Nanobody substitutions against a NIPSNAP family protein

The surface this nanobody covers on its target, a NIPSNAP family protein from Micromonosporaceae, joins a strand edge to neighbouring helices and mixes charged side chains with aromatic ones.

Target sequence: MITCVVHYVIDPGRTEAFERFARAWMRLVNKHGGIHHGYFLPAEGASDRAEALFSFESLAAYERYRARFGTDPEFIAADRIRDESGCVLRYDRTFMRPLLPDS

Starting nanobody: QVQLVESVGGLVQPGDSLRLSCAASGPIDIFDMLAWFRQVPGKEREFVSHIRANGRTIYADSVEGRFTISRDSAKRTVYLQMNTLAPEDTAAYYCAASLTYTRGPLRPEYVNSWGQGTLVTVSS

Predicted starting complex, target first:
Amino acid sequence: MITCVVHYVIDPGRTEAFERFARAWMRLVNKHGGIHHGYFLPAEGASDRAEALFSFESLAAYERYRARFGTDPEFIAADRIRDESGCVLRYDRTFMRPLLPDS
Amino acid sequence: QVQLVESVGGLVQPGDSLRLSCAASGPIDIFDMLAWFRQVPGKEREFVSHIRANGRTIYADSVEGRFTISRDSAKRTVYLQMNTLAPEDTAAYYCAASLTYTRGPLRPEYVNSWGQGTLVTVSS
Repeated sequence: MITCVVHYVIDPGRTEAFERFARAWMRLVNKHGGIHHGYFLPAEGASDRAEALFSFESLAAYERYRARFGTDPEFIAADRIRDESGCVLRYDRTFMRPLLPDS
Repeated sequence: QVQLVESVGGLVQPGDSLRLSCAASGPIDIFDMLAWFRQVPGKEREFVSHIRANGRTIYADSVEGRFTISRDSAKRTVYLQMNTLAPEDTAAYYCAASLTYTRGPLRPEYVNSWGQGTLVTVSS
């Protein structure tokens, strides 16, 4: 199992658009063979940082999920929310091995 | 680590076309941005074009309308179609890949993997 951690820099004035994007994206990850662990939004501290975590069985499973981005209408629609609103200034991704609690 | 290797460039005449390819040692779909840069000796690398995971592209003003970036995930390859080449396009061309997205052109400091570069010479 591999976990993708996404570190966002967002526009604090456009959080409503970011939330619409995030809700759409969580459904799409789950629909396409992933497990989305959620988006984590500013509460205390910096107002412009958000995190998202989702997992796939393997990097190969992640590749199959990514292959749909350019052709699947739902991914295209979700990308439009993000891109047209300007709610995301930057993001980077790190692929990590999960170490989960026992049981 | 994913390694990137550009195709052999070449010597061409003004007005000619040339297609560069960049083969990856692993899947390219993990990257948010795939790009081409170029460098004239003694100058800094300059942005040429990038393609995002969603297929959107950005081009430098100097190449827009003449160059086209594309990718083929099944072949693990990024392409640069260069049309209407001019002497000022003479440079070493570098393939680049990044796990970082930004709204503007990909910046070199966010690049995770660089190709070795390939020389394109347009005779004057």

The target's strand runs through Arg90, Tyr91, Asp92, Arg93 and Phe95, while its helices present Tyr62, Glu63, Arg66, Phe69, Asp79, Arg82 and Asp83. Numbering is sequential along each chain. All structures and outcomes here are computed predictions for the interface, not measurements. Each mutant is compared with the parent, the best design up to that point, and every substitution is in the nanobody.

1. What happens with D32G in CDR1 and Y101R in CDR3? The mutant ranks far worse. In the parent, Asp32 forms a salt bridge with target Arg93 and a hydrogen bond with target Tyr91, while Tyr101 lies against Tyr91 and pairs with its backbone. The mutant cannot be placed reliably on the target, so its contacts are unknown and neither substitution can be singled out.

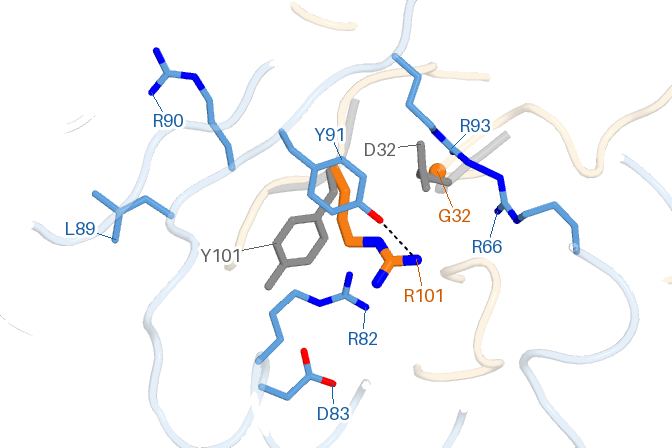
Y101R and D32G near target Arg66, Tyr91 and Arg93, with old side chains in gray, new ones in orange and target residues in blue. Here and below, any dashes link polar atoms that lie close in one sampled model; the discussion ignores those that don't recur across predictions.

2. How do F31R in CDR1 and N54T in CDR2 fare? Predicted binding is weaker. Arg31 keeps the backbone hydrogen bond that Phe31 makes to target Arg66, although the nanobody's Asp29 loses its own. Thr54 gives up Asn54's hydrogen bond to target Asp83 for one to Asp79, and touches Phe69. The new positive charge beside Arg66 may be unwelcome, but the two effects are not separated.

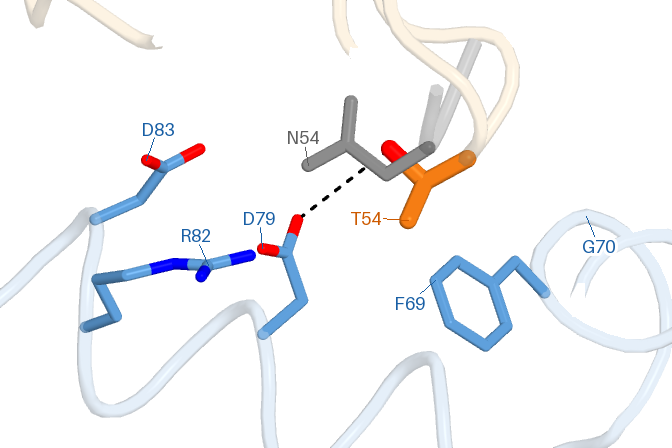
N54T beside target Phe69, Asp79 and Asp83.

3. What does T100H do in CDR3? It ranks lower. Thr100 rests against target Arg90 and Asp92, whereas histidine keeps only Asp92. Neighbouring Tyr101 gains contacts with target Arg82 and Asp83, but Asp29 loses its backbone bond to target Arg66. A compact threonine, whose branched shape suits strands, probably fits here better than a ring.

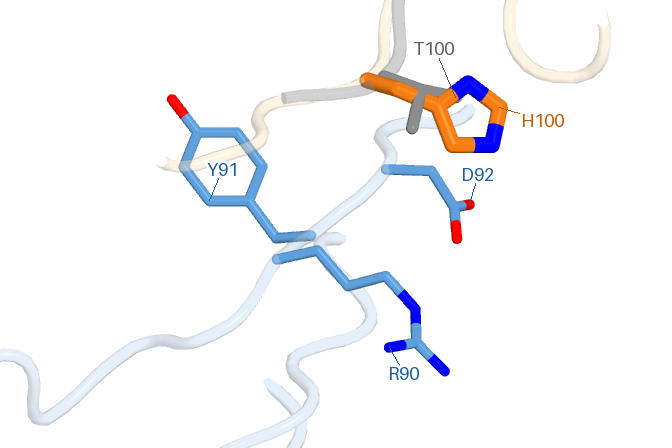
T100H with target Arg90, Tyr91 and Asp92.

4. What comes of D32F with R56Y in CDR2? The pair is predicted to weaken binding. Phe32 touches target Arg66, Tyr91 and Arg93 but cannot reproduce the aspartate's salt bridge or hydrogen bond. Tyr56 finds no lasting partner, whereas Arg56 forms a salt bridge with target Asp83. The backbone pairing of Leu99 with target Arg93 also goes. Either lost charge could contribute.

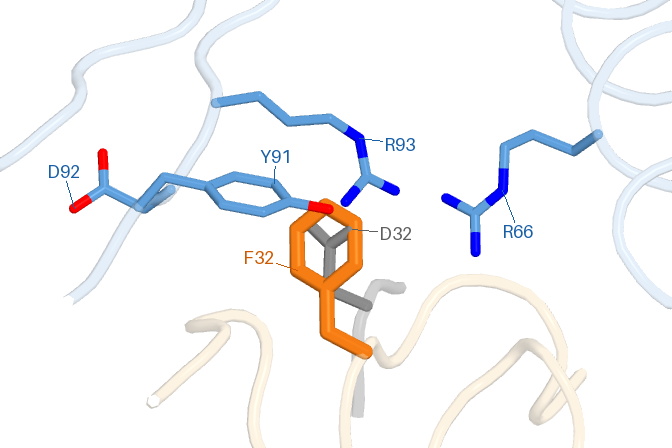
D32F among target Arg66, Tyr91 and Arg93.

5. How does Y101W compare? The rank is essentially unchanged, and the parent stays. Tryptophan preserves the backbone pairing and contact with target Tyr91 and spreads onto Arg82, Val88 and Arg90. Meanwhile, the nanobody's Asp29 and Phe31 lose their backbone bonds to target Arg66. The site seems to accept a larger aromatic ring, with gains here perhaps offset in CDR1.

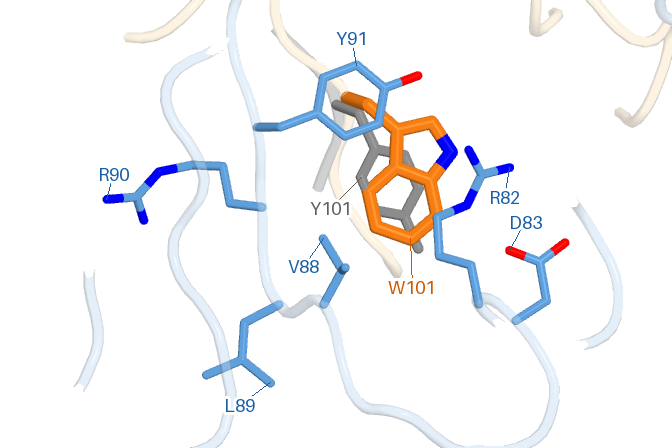
Y101W with target Arg82, Val88, Arg90 and Tyr91.

6. What is the effect of L99Y in CDR3? It brings a large predicted gain and becomes the parent. Leu99 offers only backbone pairing with target Arg93. Tyrosine retains this and lays its ring against Arg93 and Phe95. Nearby, Thr100 gains a hydrogen bond to target Asp92, and Ile30 shifts from target Arg93 and Phe95 toward Glu63 and Arg66. Flat rings suit both arginine and phenylalanine neighbours, which likely explains the gain.

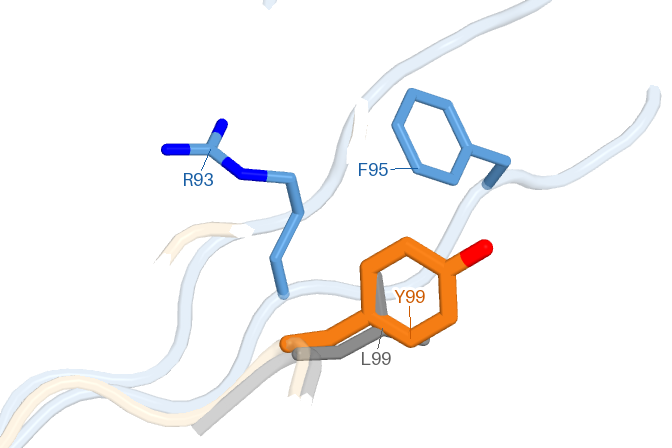
L99Y next to target Arg93 and Phe95.

7. What about P27A in CDR1 together with Y99W and Y101L? Predicted binding is much weaker. Ala27 still touches target Glu63, and Trp99 keeps the same partners as Tyr99. In this parent, Tyr101 reaches target Arg82, Val88, Arg90 and Tyr91 and hydrogen bonds to Asp83, but leucine holds only Tyr91. That shrunken contact is a plausible cause, though the other substitutions may share responsibility.

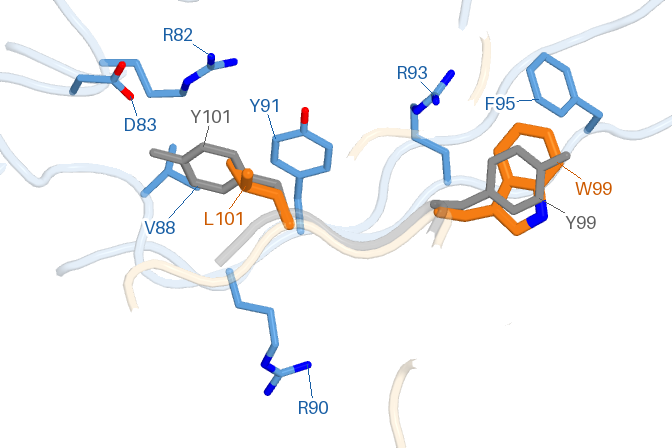
Y101L and Y99W with target Arg82, Val88, Tyr91, Arg93 and Phe95.

8. How do R56Y and T100H behave together? The mutant ranks worse. Tyr56 again forfeits the salt bridge to target Asp83, and Asn54 loses its hydrogen bond to the same residue. His100 touches target Asp92 but lacks threonine's hydrogen bond to it and contact with Arg90. Since T100H already ranks lower alone, the cost of R56Y remains uncertain.

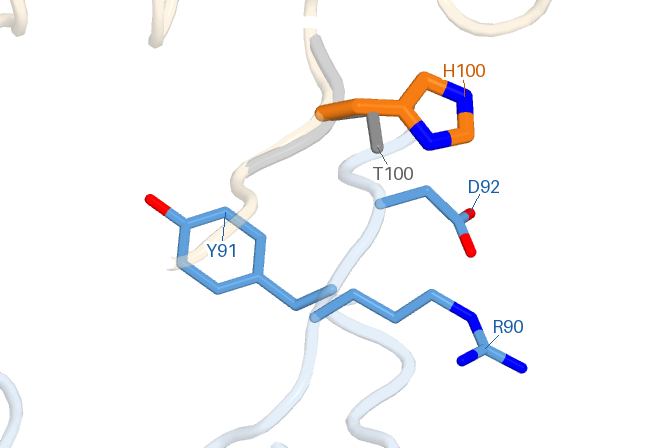
T100H beside target Arg90 and Asp92.

9. What does D32S do by itself? It causes a large predicted loss. Serine hydrogen bonds to target Arg93, but the salt bridge and the contacts with target Tyr91 disappear. Ile30 also slips away from target Glu63 and Arg66. This isolated change suggests that a small polar group is not enough, and that the site favors a carboxylate.

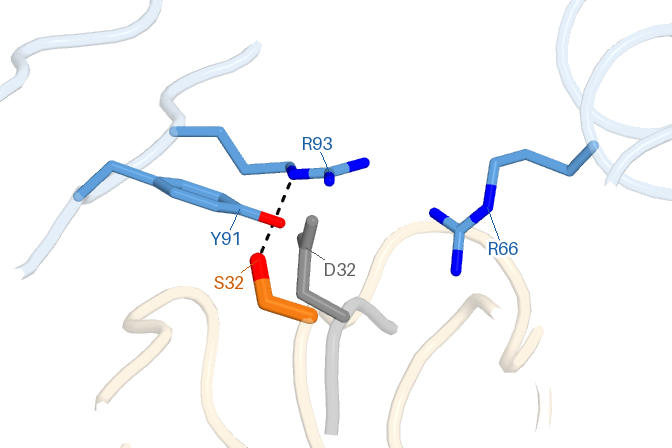
D32S with target Arg66, Tyr91 and Arg93.

10. Where does T100W rank? It ranks far lower. Tryptophan touches target Arg90, Tyr91 and Asp92 but drops threonine's hydrogen bond to Asp92. Thr102 loses contact with target Arg90, and Ile30 with target Glu63 and Arg66. As with histidine, the bulk may disturb how the loops sit, even though this ring itself covers more of the strand.

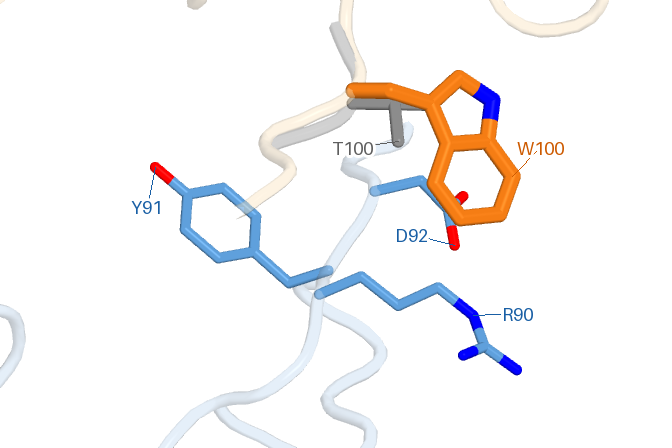
T100W against target Arg90, Tyr91 and Asp92.

11. What follows from A53Y in CDR2 with Y101F? The pair is predicted to strengthen binding and is carried forward. Ala53 only grazes target Arg66 and Phe69, whereas tyrosine settles against Phe69 and Asp79 and hydrogen bonds to Asp79 and Arg82. Phe101 keeps target Val88 and Tyr91, including the backbone pairing, but lets go of Arg82, Asp83 and Arg90. Thr100 loses its bond to target Asp92. The new helix contacts make Tyr53 the likelier source of the gain, although it is not tested alone.

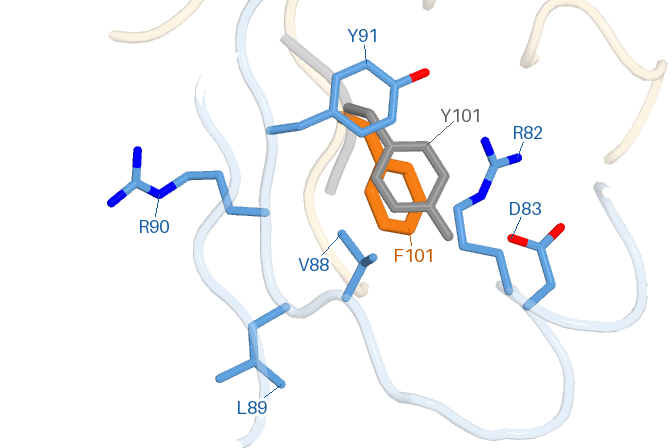
Y101F with target Arg82, Asp83, Val88 and Tyr91.

12. What happens on reverting with Y99L? Predicted binding falls sharply. Leucine maintains backbone pairing and contact with target Arg93 but does not reach Phe95, and Phe31 loses its backbone bond to target Arg66. Tyrosine thus outranks leucine in two different backgrounds, supporting the idea that its ring usefully spans Arg93 and Phe95.

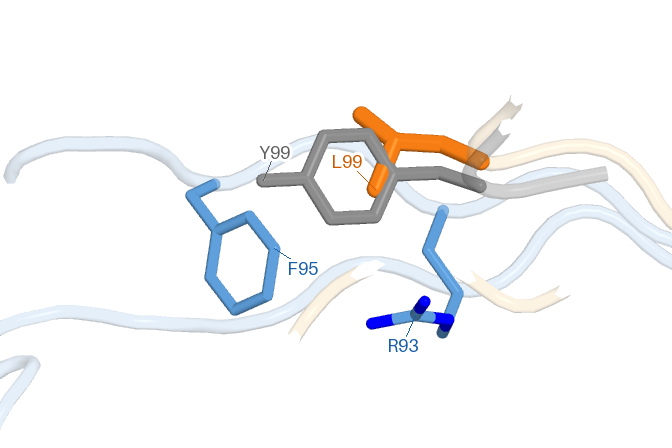
Y99L beside target Arg93 and Phe95.

13. How does F101K fare? It ranks much worse. Lysine keeps the contacts with target Tyr91 and forms a salt bridge with Asp83, but it leaves Val88 and brings positive charge close to Arg82. The nanobody's Arg52 loses its own bridge to target Asp83. One ion pair apparently just replaces another, at the price of a well-fitting ring.

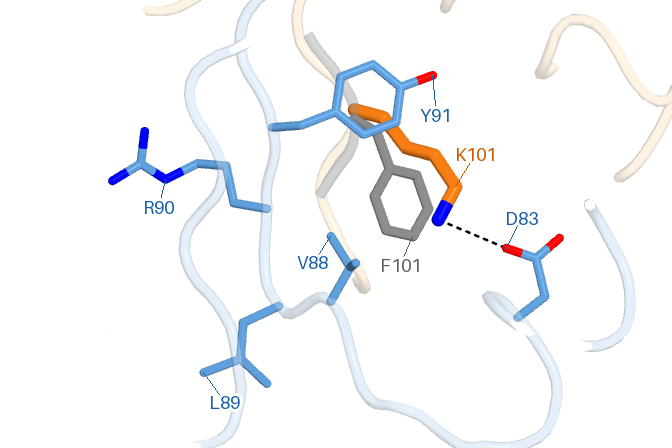
F101K with target Asp83, Val88 and Tyr91.

14. What results from D32W with F101L? The predicted loss is large. In this parent, Asp32 forms salt bridges with both target Arg66 and Arg93, and Phe101 lies against target Val88 and Tyr91. No dependable arrangement of the mutant complex emerges. Removing both the carboxylate and the ring may be too much, but their shares are unknown.

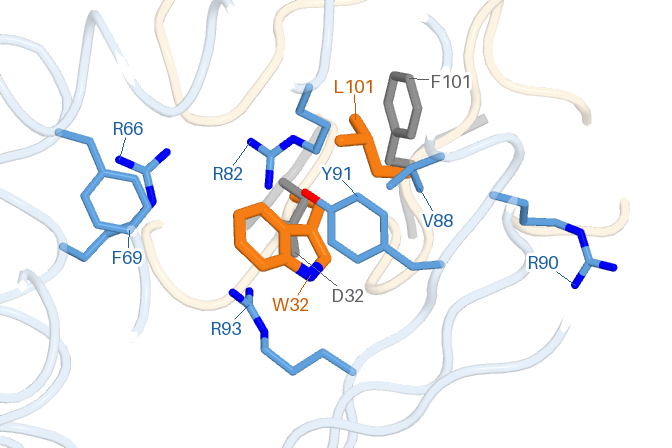
D32W and F101L near target Arg66, Val88, Tyr91 and Arg93.

15. What do D32H, Y99F and F101H do together? The mutant ranks far below the parent. Its position on the target is too uncertain to trace contacts. Histidine lacks the negative charge that pairs Asp32 with the target's arginines, and is more polar than Phe101. Whether Phe99 could stand in for tyrosine against target Arg93 and Phe95 stays unresolved.

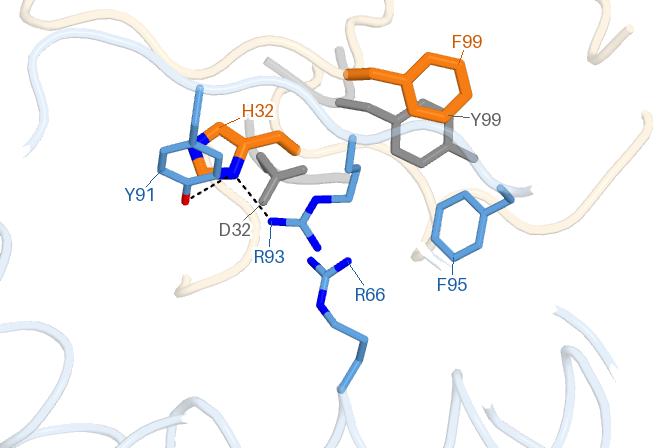
Y99F and D32H with target Arg66, Tyr91, Arg93 and Phe95.

16. What is the outcome of R52F and R56K in CDR2 with Y110D in CDR3? Predicted binding is stronger, and all three are kept. Arg52 bridges to target Asp83 but sits near the like charge of Arg82, whereas Phe52 nestles against Arg82 and Tyr91. Lys56 only brushes Asp83, giving up Arg56's salt bridge. Asp110 turns a simple contact with target Arg90 into a salt bridge, though it lies near Asp92, and Thr100 regains its bond to target Asp92. Better charge matching around the target's arginines may explain the gain, but no single substitution can be credited.

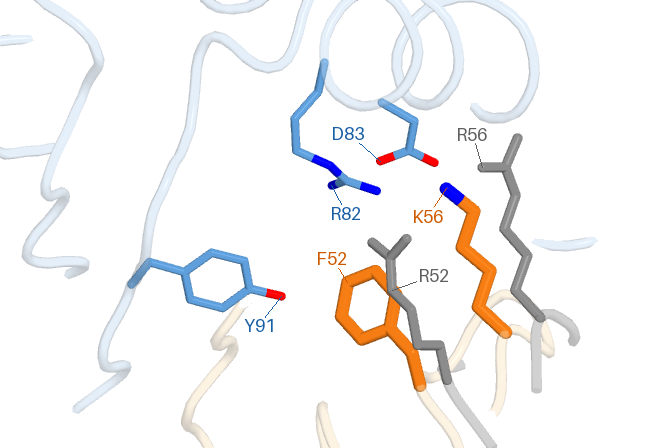
R52F and R56K with target Arg82, Asp83 and Tyr91.

The best design overall carries R52F, A53Y, R56K, L99Y, Y101F and Y110D. It ranks far higher than the start, and its interface is predicted with confidence.

Final nanobody: QVQLVESVGGLVQPGDSLRLSCAASGPIDIFDMLAWFRQVPGKEREFVSHIFYNGKTIYADSVEGRFTISRDSAKRTVYLQMNTLAPEDTAAYYCAASYTFTRGPLRPEDVNSWGQGTLVTVSS

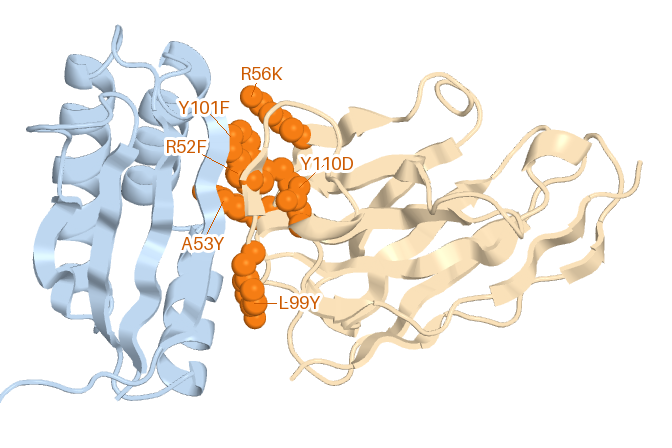
The whole final complex, with the target in pale blue, the nanobody in pale orange and side chains that differ from the start as orange spheres.

For this target, the predictions favor a CDR3 that pairs with the strand backbone at Tyr91 and Arg93. They favor tyrosine at nanobody position 99 against target Arg93 and Phe95, a compact threonine at 100, and phenylalanine, tyrosine or tryptophan at 101 beside target Val88 and Tyr91. In CDR1, they favor aspartate at 32, meeting target Arg66, Tyr91 and Arg93.

With support only from combined substitutions, they also favor Phe52 and Tyr53 along the target helices and Asp110 opposite target Arg90. Salt bridges to target Asp83 appear dispensable in that combination. The predictions argue against removing the charge at nanobody position 32, using leucine at 99, placing bulky rings at 100, or putting lysine at 101 near target Arg82.